# Side-chain changes in a minibinder against a DUF2750 protein

The site considered here, on a DUF2750 domain-containing protein from Geobacteraceae, mixes hydrophobic and charged side chains across strands, loops and a helix. A binder must cover the nonpolar surface without depriving nearby polar groups of partners. All structures and effects below came from computational prediction, and real binding may differ.

Target: MNIDFIGQIIFSQEVQANRQVWVVKGRNENIYAMELDQAGFSLPVWSAKERAVEFLKNTQLLDGELEPHPIGLDLFINIYLSDKMLGINELLINMDGNSAQALVLSLDEFLDAHDIRKAG

Starting 90-residue binder: SEYLFGVSLAVLRRLERIARRLVAAVLEPGSEVEVEIEPVPEEEAEEELGEGILLFRVTITVRFADGRVEVFIRPMYYDKDTNVIPFFIP

A model of the two together, with the target as the first chain:
């Protein structure tokens, strides 16, 4: 069992408890995203506000106009992850801004953990 | 590996891919998109952004079927240390 597995468990537990995820927004309400040398885009998300704040403190990216923003879990799953125009293929969970490595969670893995399967 | 403007051609292709995505919402049937990527001198970029970040001026030209032309000029970034291209989804 390595640290990556523990990190996924912590993320999932906090998301389930809080019923929301956090993203970073910049100017004009645009959402911070990344391209990690893959087809499609990776969306950084945090399971708690404090984790997004820590990332913003540690990152050397960008000016100081970034802020954490909560998205309710149902809205996140049904609107953001389903929007083909956003092109999100994977999530980068709980980045702290200190490491060059990111813990990746596929959309399928996220939905398996958090989608209650209420299709109708 | 082949380099241009201080980065590999693969990085330039990644920048172009993102640029095309940034204008996707404004496209109409028959639209054509052209992307031009121009580096900003590294000393200028480091002064504003810090060490290890490359800055590009990206010009995106959209030509609509009805003859309209729209031009979008956006800064785009590449972090050499992490190989990441950060951006903001409109």
């Amino acid at each position: 069992m390595n640290i990556d597995f523990i990190g996924q468990i912590i993320f999932s537990q906090e998301v389930q408890a809080n019923r929301q995820v956090w993203v970073v927004k910049g100017r004009n309400e645009n959402i911070y995203a990344m391209e990690l040398d893959q087809a499609g885009f990776s969306l950084p998300v945090w399971s708690a506000k404090e984790r997004a704040v820590e990332f913003l403190k540690n990152t050397q990216l960008l000016d100081g106009e970034l802020e954490p923003h909560p998205i309710g879990l149902d809205l996140f799953i049904n609107i953001y992850l389903s929007d083909k125009m956003l092109g999100i293929n994977e999530l980068l969970i709980n980045m702290d801004g200190n490491s060059a490595q990111a813990l990746v969670l596929s959309l399928d893995e996220f939905l398996d953990a958090h989608d209650i399967r209420k299709a109708g | 590996s082949e380099y241009l403007f201080g980065v590999s051609l693969a990085v330039l292709r990644r920048l172009e891919r993102i640029a095309r995505r940034l204008v996707a919402a404004v496209l109409e049937p028959g639209s054509e998109v052209e992307v031009e990527i121009e580096p900003v001198p590294e000393e200028e970029a480091e002064e504003e952004l810090g060490e290890g970040i490359l800055l590009f001026r990206v010009t995106i030209t959209v030509r609509f079927a009805d003859g309209r032309v729209e031009v979008f000029i956006r800064p785009m970034y590449y972090d050499k240390d992490t190989n990441v291209i950060p951006f903001f989804i409109p």

Each candidate was made from, and compared with, the best design up to that point, called the parent. Changes always refer to the binder. The starting design could not be placed reliably on the target.

## 1. R14I and T82N

Computed binding went down with R14I in the first helix and T82N in a loop. The pair removed a positive charge and exchanged one small polar residue for another. Neither parent nor candidate had a dependable placement, so contacts could not explain the decline.

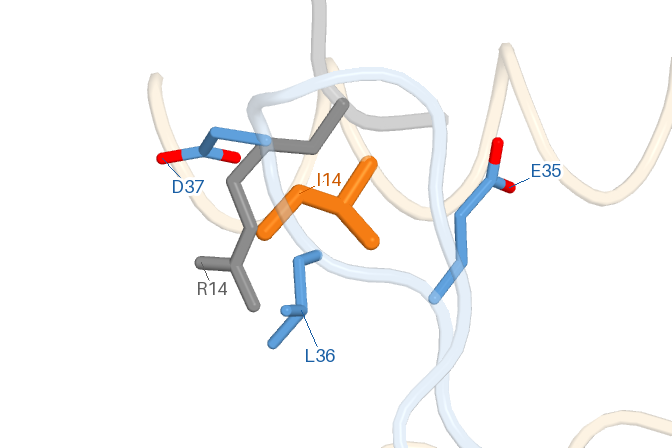
R14I is shown near target Glu35, Leu36 and Asp37, with the old side chain gray, the new one orange and target residues blue. Each close-up shows one of several predicted models, with close polar atoms joined by dashes; a bond that most other predictions lack is treated as absent in the text.

## 2. R14K and I89R

Combining R14K with I89R, in the fourth strand, lowered computed binding. Position 14 stayed positive while a hydrophobic strand residue became charged. The binding mode remained uncertain, leaving the cause open.

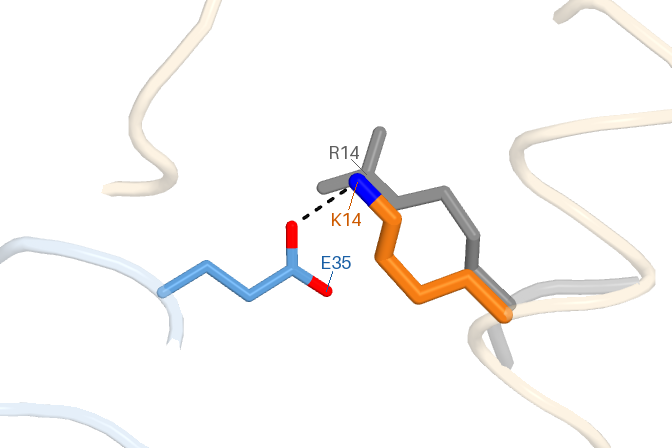
R14K is shown near target Glu35, with the old binder laid onto the new pose.

## 3. I18H and I85R

With I18H in the first helix and I85R in the fourth strand, computed binding fell. Both replaced isoleucine with something more polar, but there were no trustworthy contacts to interpret.

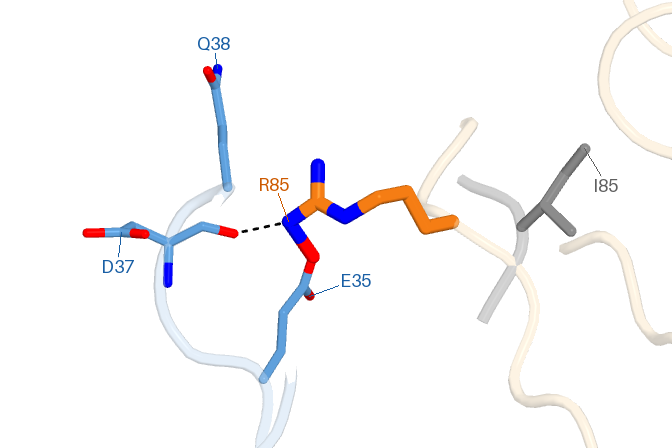
I85R is shown near target Glu35, Asp37 and Gln38, with the old binder laid onto the new pose.

## 4. R21K and I85F

R21K in the first helix and I85F in the fourth strand sent computed binding down. Retaining the charge at 21 and enlarging the hydrophobe at 85 still left the binder's position unresolved, and the candidate was dropped.

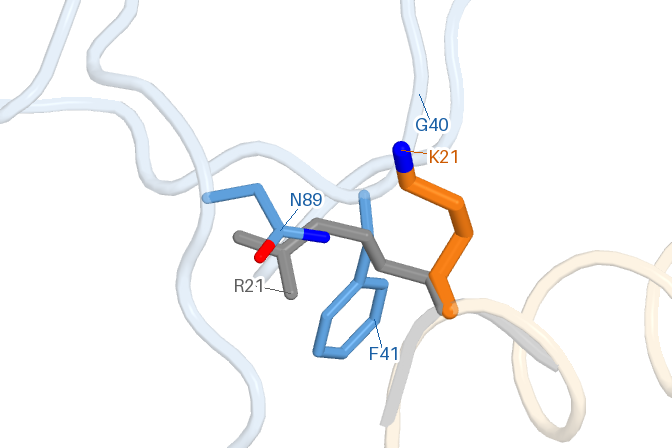
R21K is shown near target Gly40, Phe41 and Asn89, with the old binder laid onto the new pose.

## 5. R21Q and I89L

Computed binding went up with R21Q and I89L. A defined interface appeared. Binder Gln21 lay against target Phe41 and hydrogen-bonded to the backbone of Met85. Binder Leu89 formed a main-chain hydrogen bond with target Ile31, while its side chain met Ala33, Phe41 and Ile88.

A neutral amide and a differently branched hydrophobe plausibly suited this nonpolar patch, although their contributions could not be separated. The candidate became the parent.

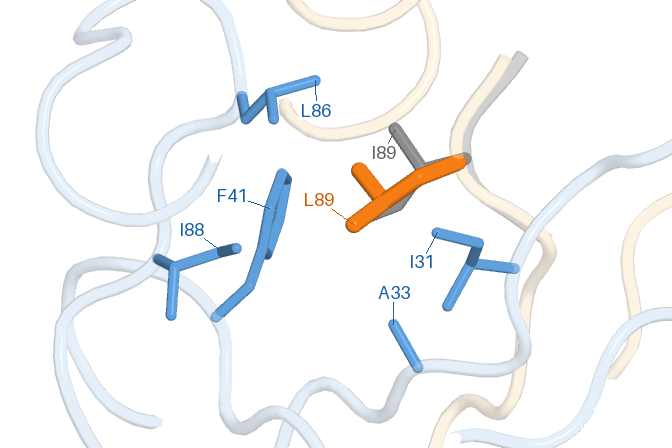
I89L is shown with target Ile31, Ala33, Phe41, Leu86 and Ile88.

## 6. N83A

N83A, in the fourth strand, brought computed binding down. Binder Asn83 had grazed target Glu35 and Asp37, whereas alanine only brushed Glu35. The amide may have offered a useful polar partner at this acidic edge, though such light contacts were thin evidence.

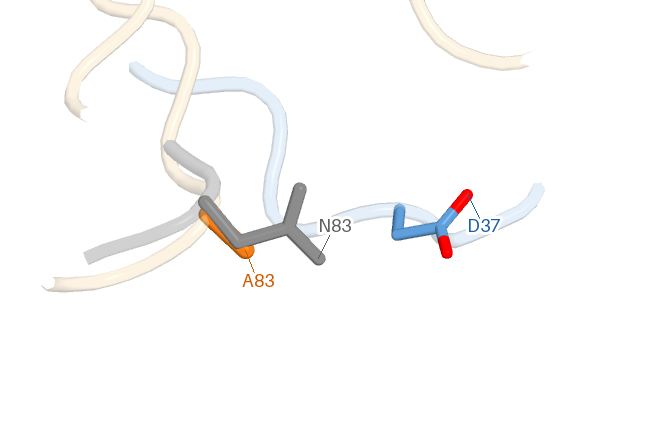
N83A is shown beside target Asp37.

## 7. I18N and V84K

Computed binding dropped sharply with I18N and V84K. In the parent, helix residue Ile18 rested against target Glu35 and Phe41, and strand residue Val84 against target Met34 and Leu36. The candidate lost its defined placement, perhaps because polar groups now faced surfaces previously covered by hydrocarbon.

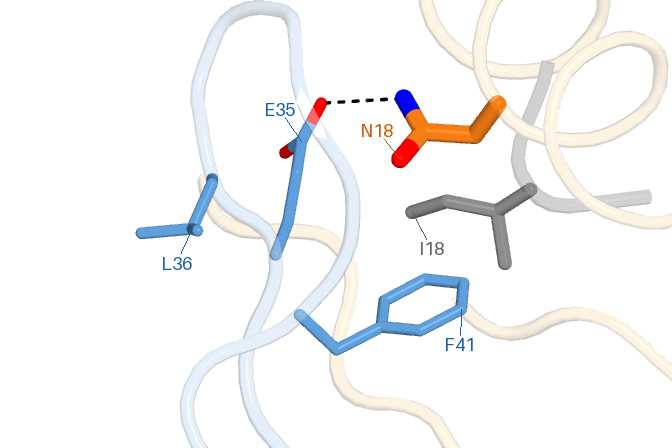
I18N is shown with target Glu35, Leu36 and Phe41.

## 8. I18P and F88V

I18P with F88V took computed binding far down. The complex became uncertain. In the fourth strand, binder Phe88 had spanned target Gly26, Asn30, Ile31, Tyr32 and Leu66, a surface probably too broad for valine. Proline, which cannot donate a backbone hydrogen bond, may also have distorted the helix where Ile18 had met target Phe41.

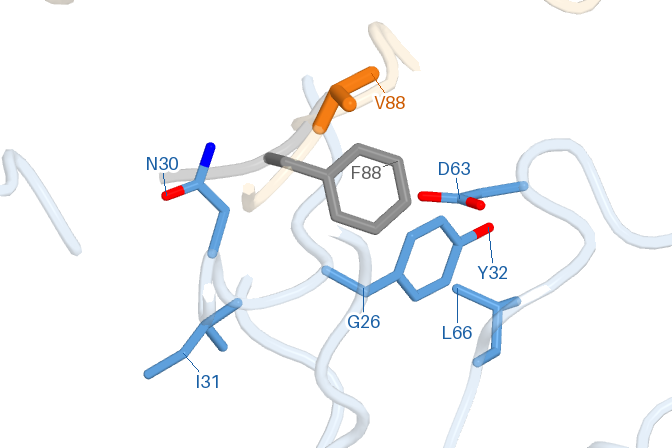
F88V is shown with target Gly26, Asn30, Ile31, Tyr32, Asp63 and Leu66, with the variant laid onto the parent's pose.

## 9. R14L

On its own, R14L caused a large fall in computed binding. Binder Arg14 had formed salt bridges with target Glu35 and Asp37, and with leucine no reliable arrangement remained. Leucine cannot pair with carboxylates, so this charge pairing probably helped anchor the helix.

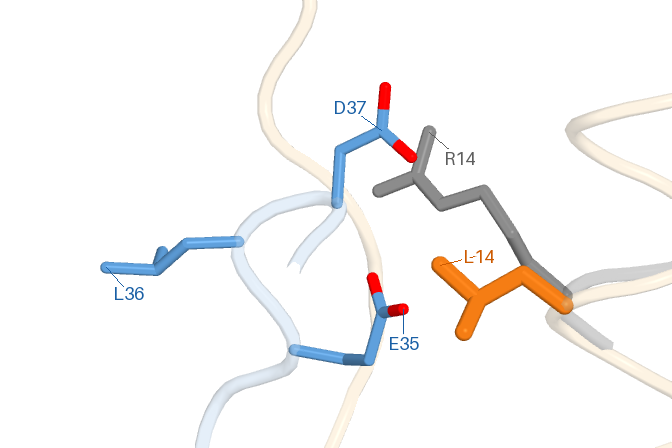
R14L is shown with target Glu35, Leu36 and Asp37, with the variant laid onto the parent's pose.

## 10. F87M

Computed binding went down with F87M in the fourth strand. Binder Phe87 had shared a backbone hydrogen bond with target Ala33 and contacted Ala33, Met34, Glu35 and Phe41. Methionine left the placement in doubt, suggesting that a flexible hydrophobe could not stand in for the flat ring.

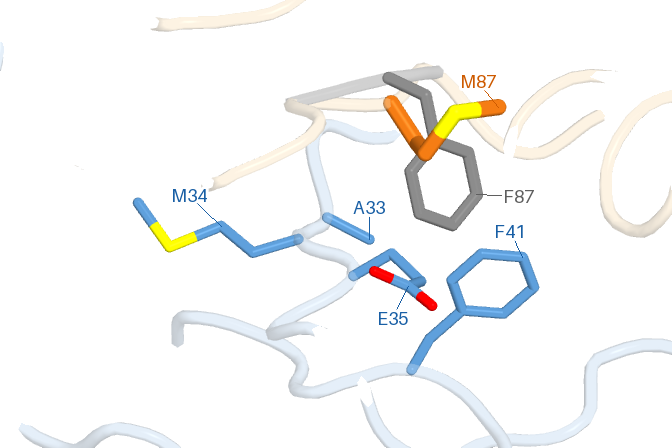
F87M is shown with target Ala33, Met34, Glu35 and Phe41.

## 11. G50A

The loop change G50A raised computed binding. Glycine had made no lasting contact, whereas binder Ala50 touched target Gln60. The added methyl group may have supplied a little packing while restricting the loop's flexibility. This candidate became the parent.

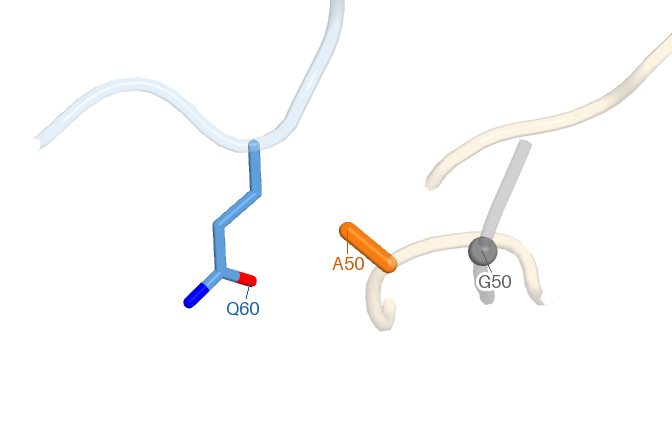
G50A is shown beside target Gln60.

## 12. I18Q and E47A

I18Q and the loop change E47A drove computed binding steeply down. The candidate could no longer be positioned with confidence. Binder Glu47 had sat against the like-charged target Asp63, so removing its charge might have been expected to help. Losing the nonpolar contact of Ile18 with target Phe41 seemed the likelier cause, but was not tested alone.

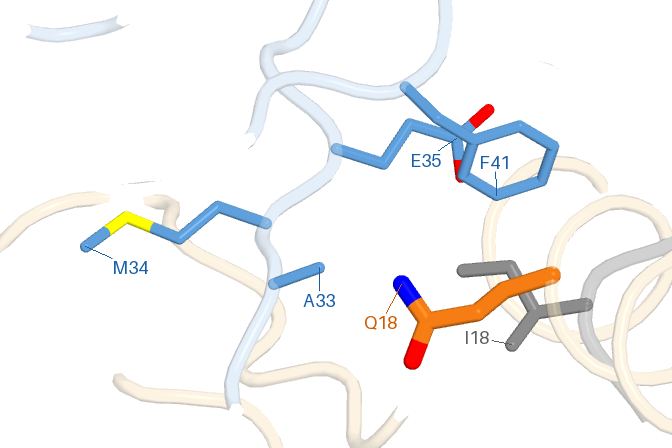
I18Q is shown with target Ala33, Met34, Glu35 and Phe41.

## 13. F87W and F88M

Computed binding fell a long way with F87W and F88M. The defined interface was lost. Tryptophan may have been too bulky where Phe87 had met target Ala33 and Phe41. Methionine also removed the ring of Phe88, whose contacts in this parent included target Tyr32, Leu62 and Leu66. Either change could have been responsible.

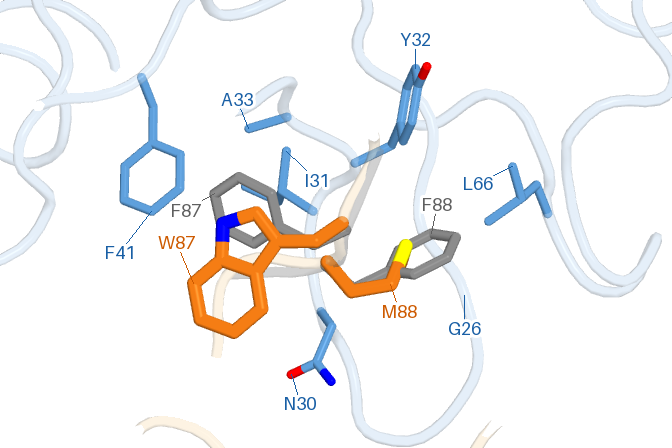
F87W and F88M are shown with target Gly26, Asn30, Ile31, Tyr32, Ala33, Phe41 and Leu66.

## 14. F87Y

With F87Y alone, computed binding went down heavily. One added hydroxyl was enough to unsettle the placement in which Phe87 had lain against target Ala33, Met34, Glu35 and Phe41. Together with the methionine and tryptophan candidates, this suggested a close-fitting site that favored an unsubstituted phenyl ring.

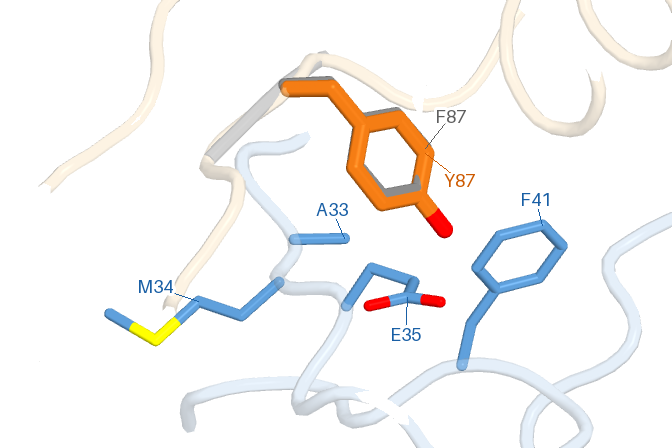
F87Y is shown with target Ala33, Met34, Glu35 and Phe41.

## 15. R14I and V84I

A large drop in computed binding followed R14I and V84I. No dependable complex remained. Binder Arg14 had paired with target Glu35 and Asp37 and hydrogen-bonded to the Glu35 backbone. Its loss could account for the result, as with R14L, so the effect of a larger residue at 84, beside target Met34 and Leu36, stayed unknown.

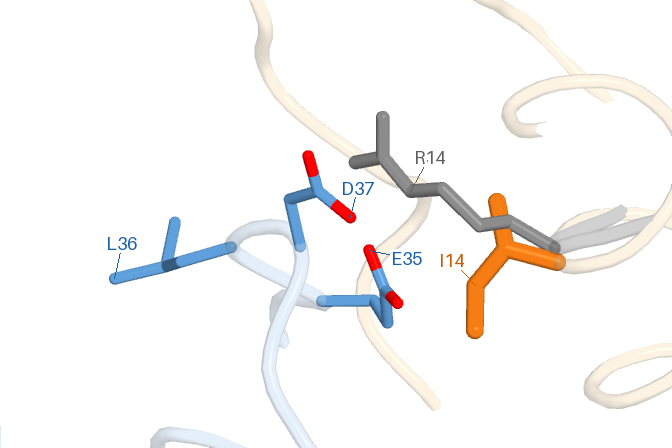
R14I is shown with target Glu35, Leu36 and Asp37, with the variant laid onto the parent's pose.

## 16. E48K and P86I

E48K in a loop and P86I in the fourth strand sent computed binding sharply up. Binder Pro86 had contacted target Tyr32, and isoleucine kept that contact while reaching Leu61. Binder Lys48 only skimmed target Gln60 and Leu61, where glutamate had made no consistent contact. Elsewhere, binder Glu46 gained a salt bridge with target Arg27 and binder Tyr77 met target Leu62, while binder Phe87 lost its contact with target Glu35.

Isoleucine suits a strand better than proline and may have improved both backbone shape and hydrophobic coverage, but the charge reversal could also have contributed. Both changes were carried forward.

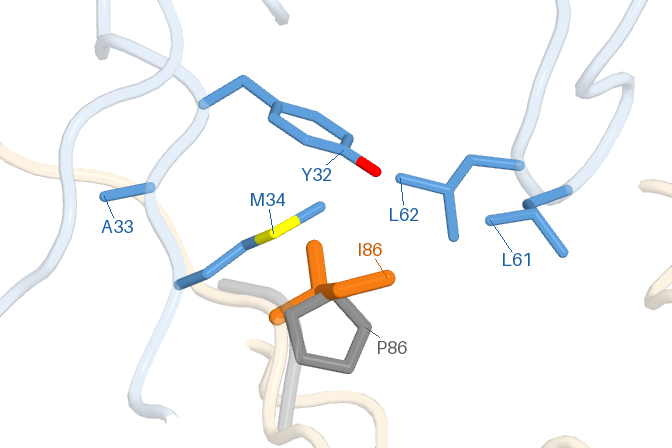
P86I is shown with target Tyr32, Ala33, Met34, Leu61 and Leu62.

## 17. A19G and E47T

Computed binding stayed about level with A19G and E47T. Helix position 19 had no persistent target contact in either form. Binder Glu47 had only grazed target Leu62, Asp63 and Gly64, whereas threonine settled against Asp63 and Gly64 and hydrogen-bonded to the Asp63 backbone. Binder Lys48 also reached target Asp63. Glycine's tendency to weaken helices may have offset these additions. The parent was retained.

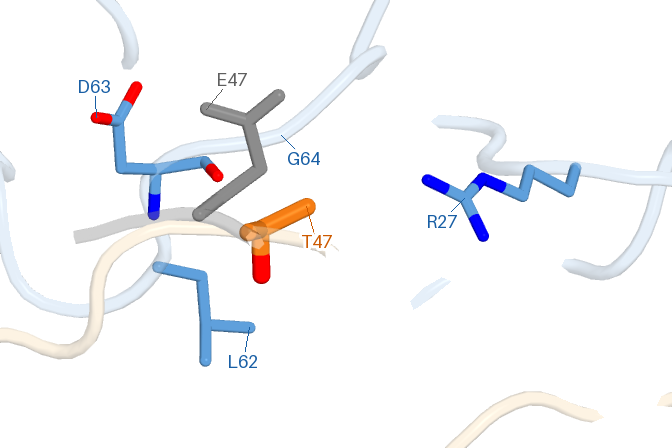
E47T is shown with target Arg27, Leu62, Asp63 and Gly64.

## The resulting design and what the target favors

Candidate 16 was the best overall, carrying R21Q, E48K, G50A, P86I and I89L. Its computed binding was far above that of the starting design, and its interface was predicted with confidence.

Final binder: SEYLFGVSLAVLRRLERIARQLVAAVLEPGSEVEVEIEPVPEEEAEEKLAEGILLFRVTITVRFADGRVEVFIRPMYYDKDTNVIIFFLP

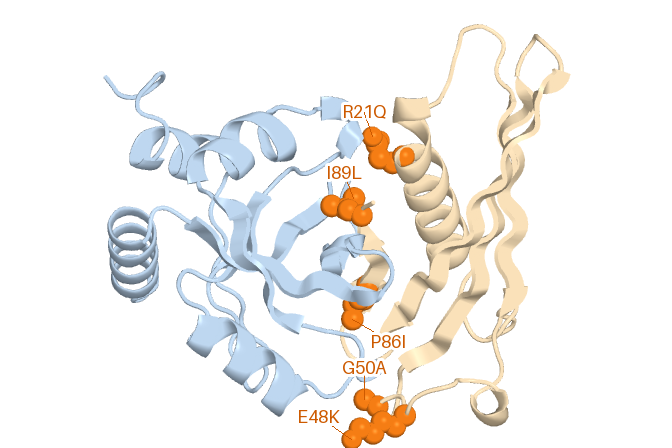
The whole final complex is shown with the target pale blue, the binder pale orange and side chains that differ from the start as orange spheres.

The predictions favored an interface built on strand pairing, with the backbones of binder Ile85, Phe87 and Leu89 hydrogen-bonded to target Glu35, Ala33 and Ile31, respectively. Hydrophobic side chains lined this strand: Val84 against target Met34 and Leu36, Ile86 against Tyr32 and Leu61, Phe88 across Tyr32, Leu62 and Leu66, and Phe87 and Leu89 against Ala33 and Phe41.

From the helix, the favored arrangement placed Arg14 at target Glu35 and Asp37, supported by a salt bridge from Arg17 to Glu35. Hydrophobic Ile18 and neutral Gln21 met target Phe41. At the margins, binder Asn83 hydrogen-bonded to target Asp37, Glu46 paired with target Arg27, and Ala50 touched target Leu61.

Single changes argued against leucine at 14, alanine at 83, glycine at 50, and methionine or tyrosine at 87. Less directly, because they came in pairs, other results disfavored polar residues or proline at 18, lysine at 84, proline at 86, tryptophan at 87 and loss of the aromatic ring at 88.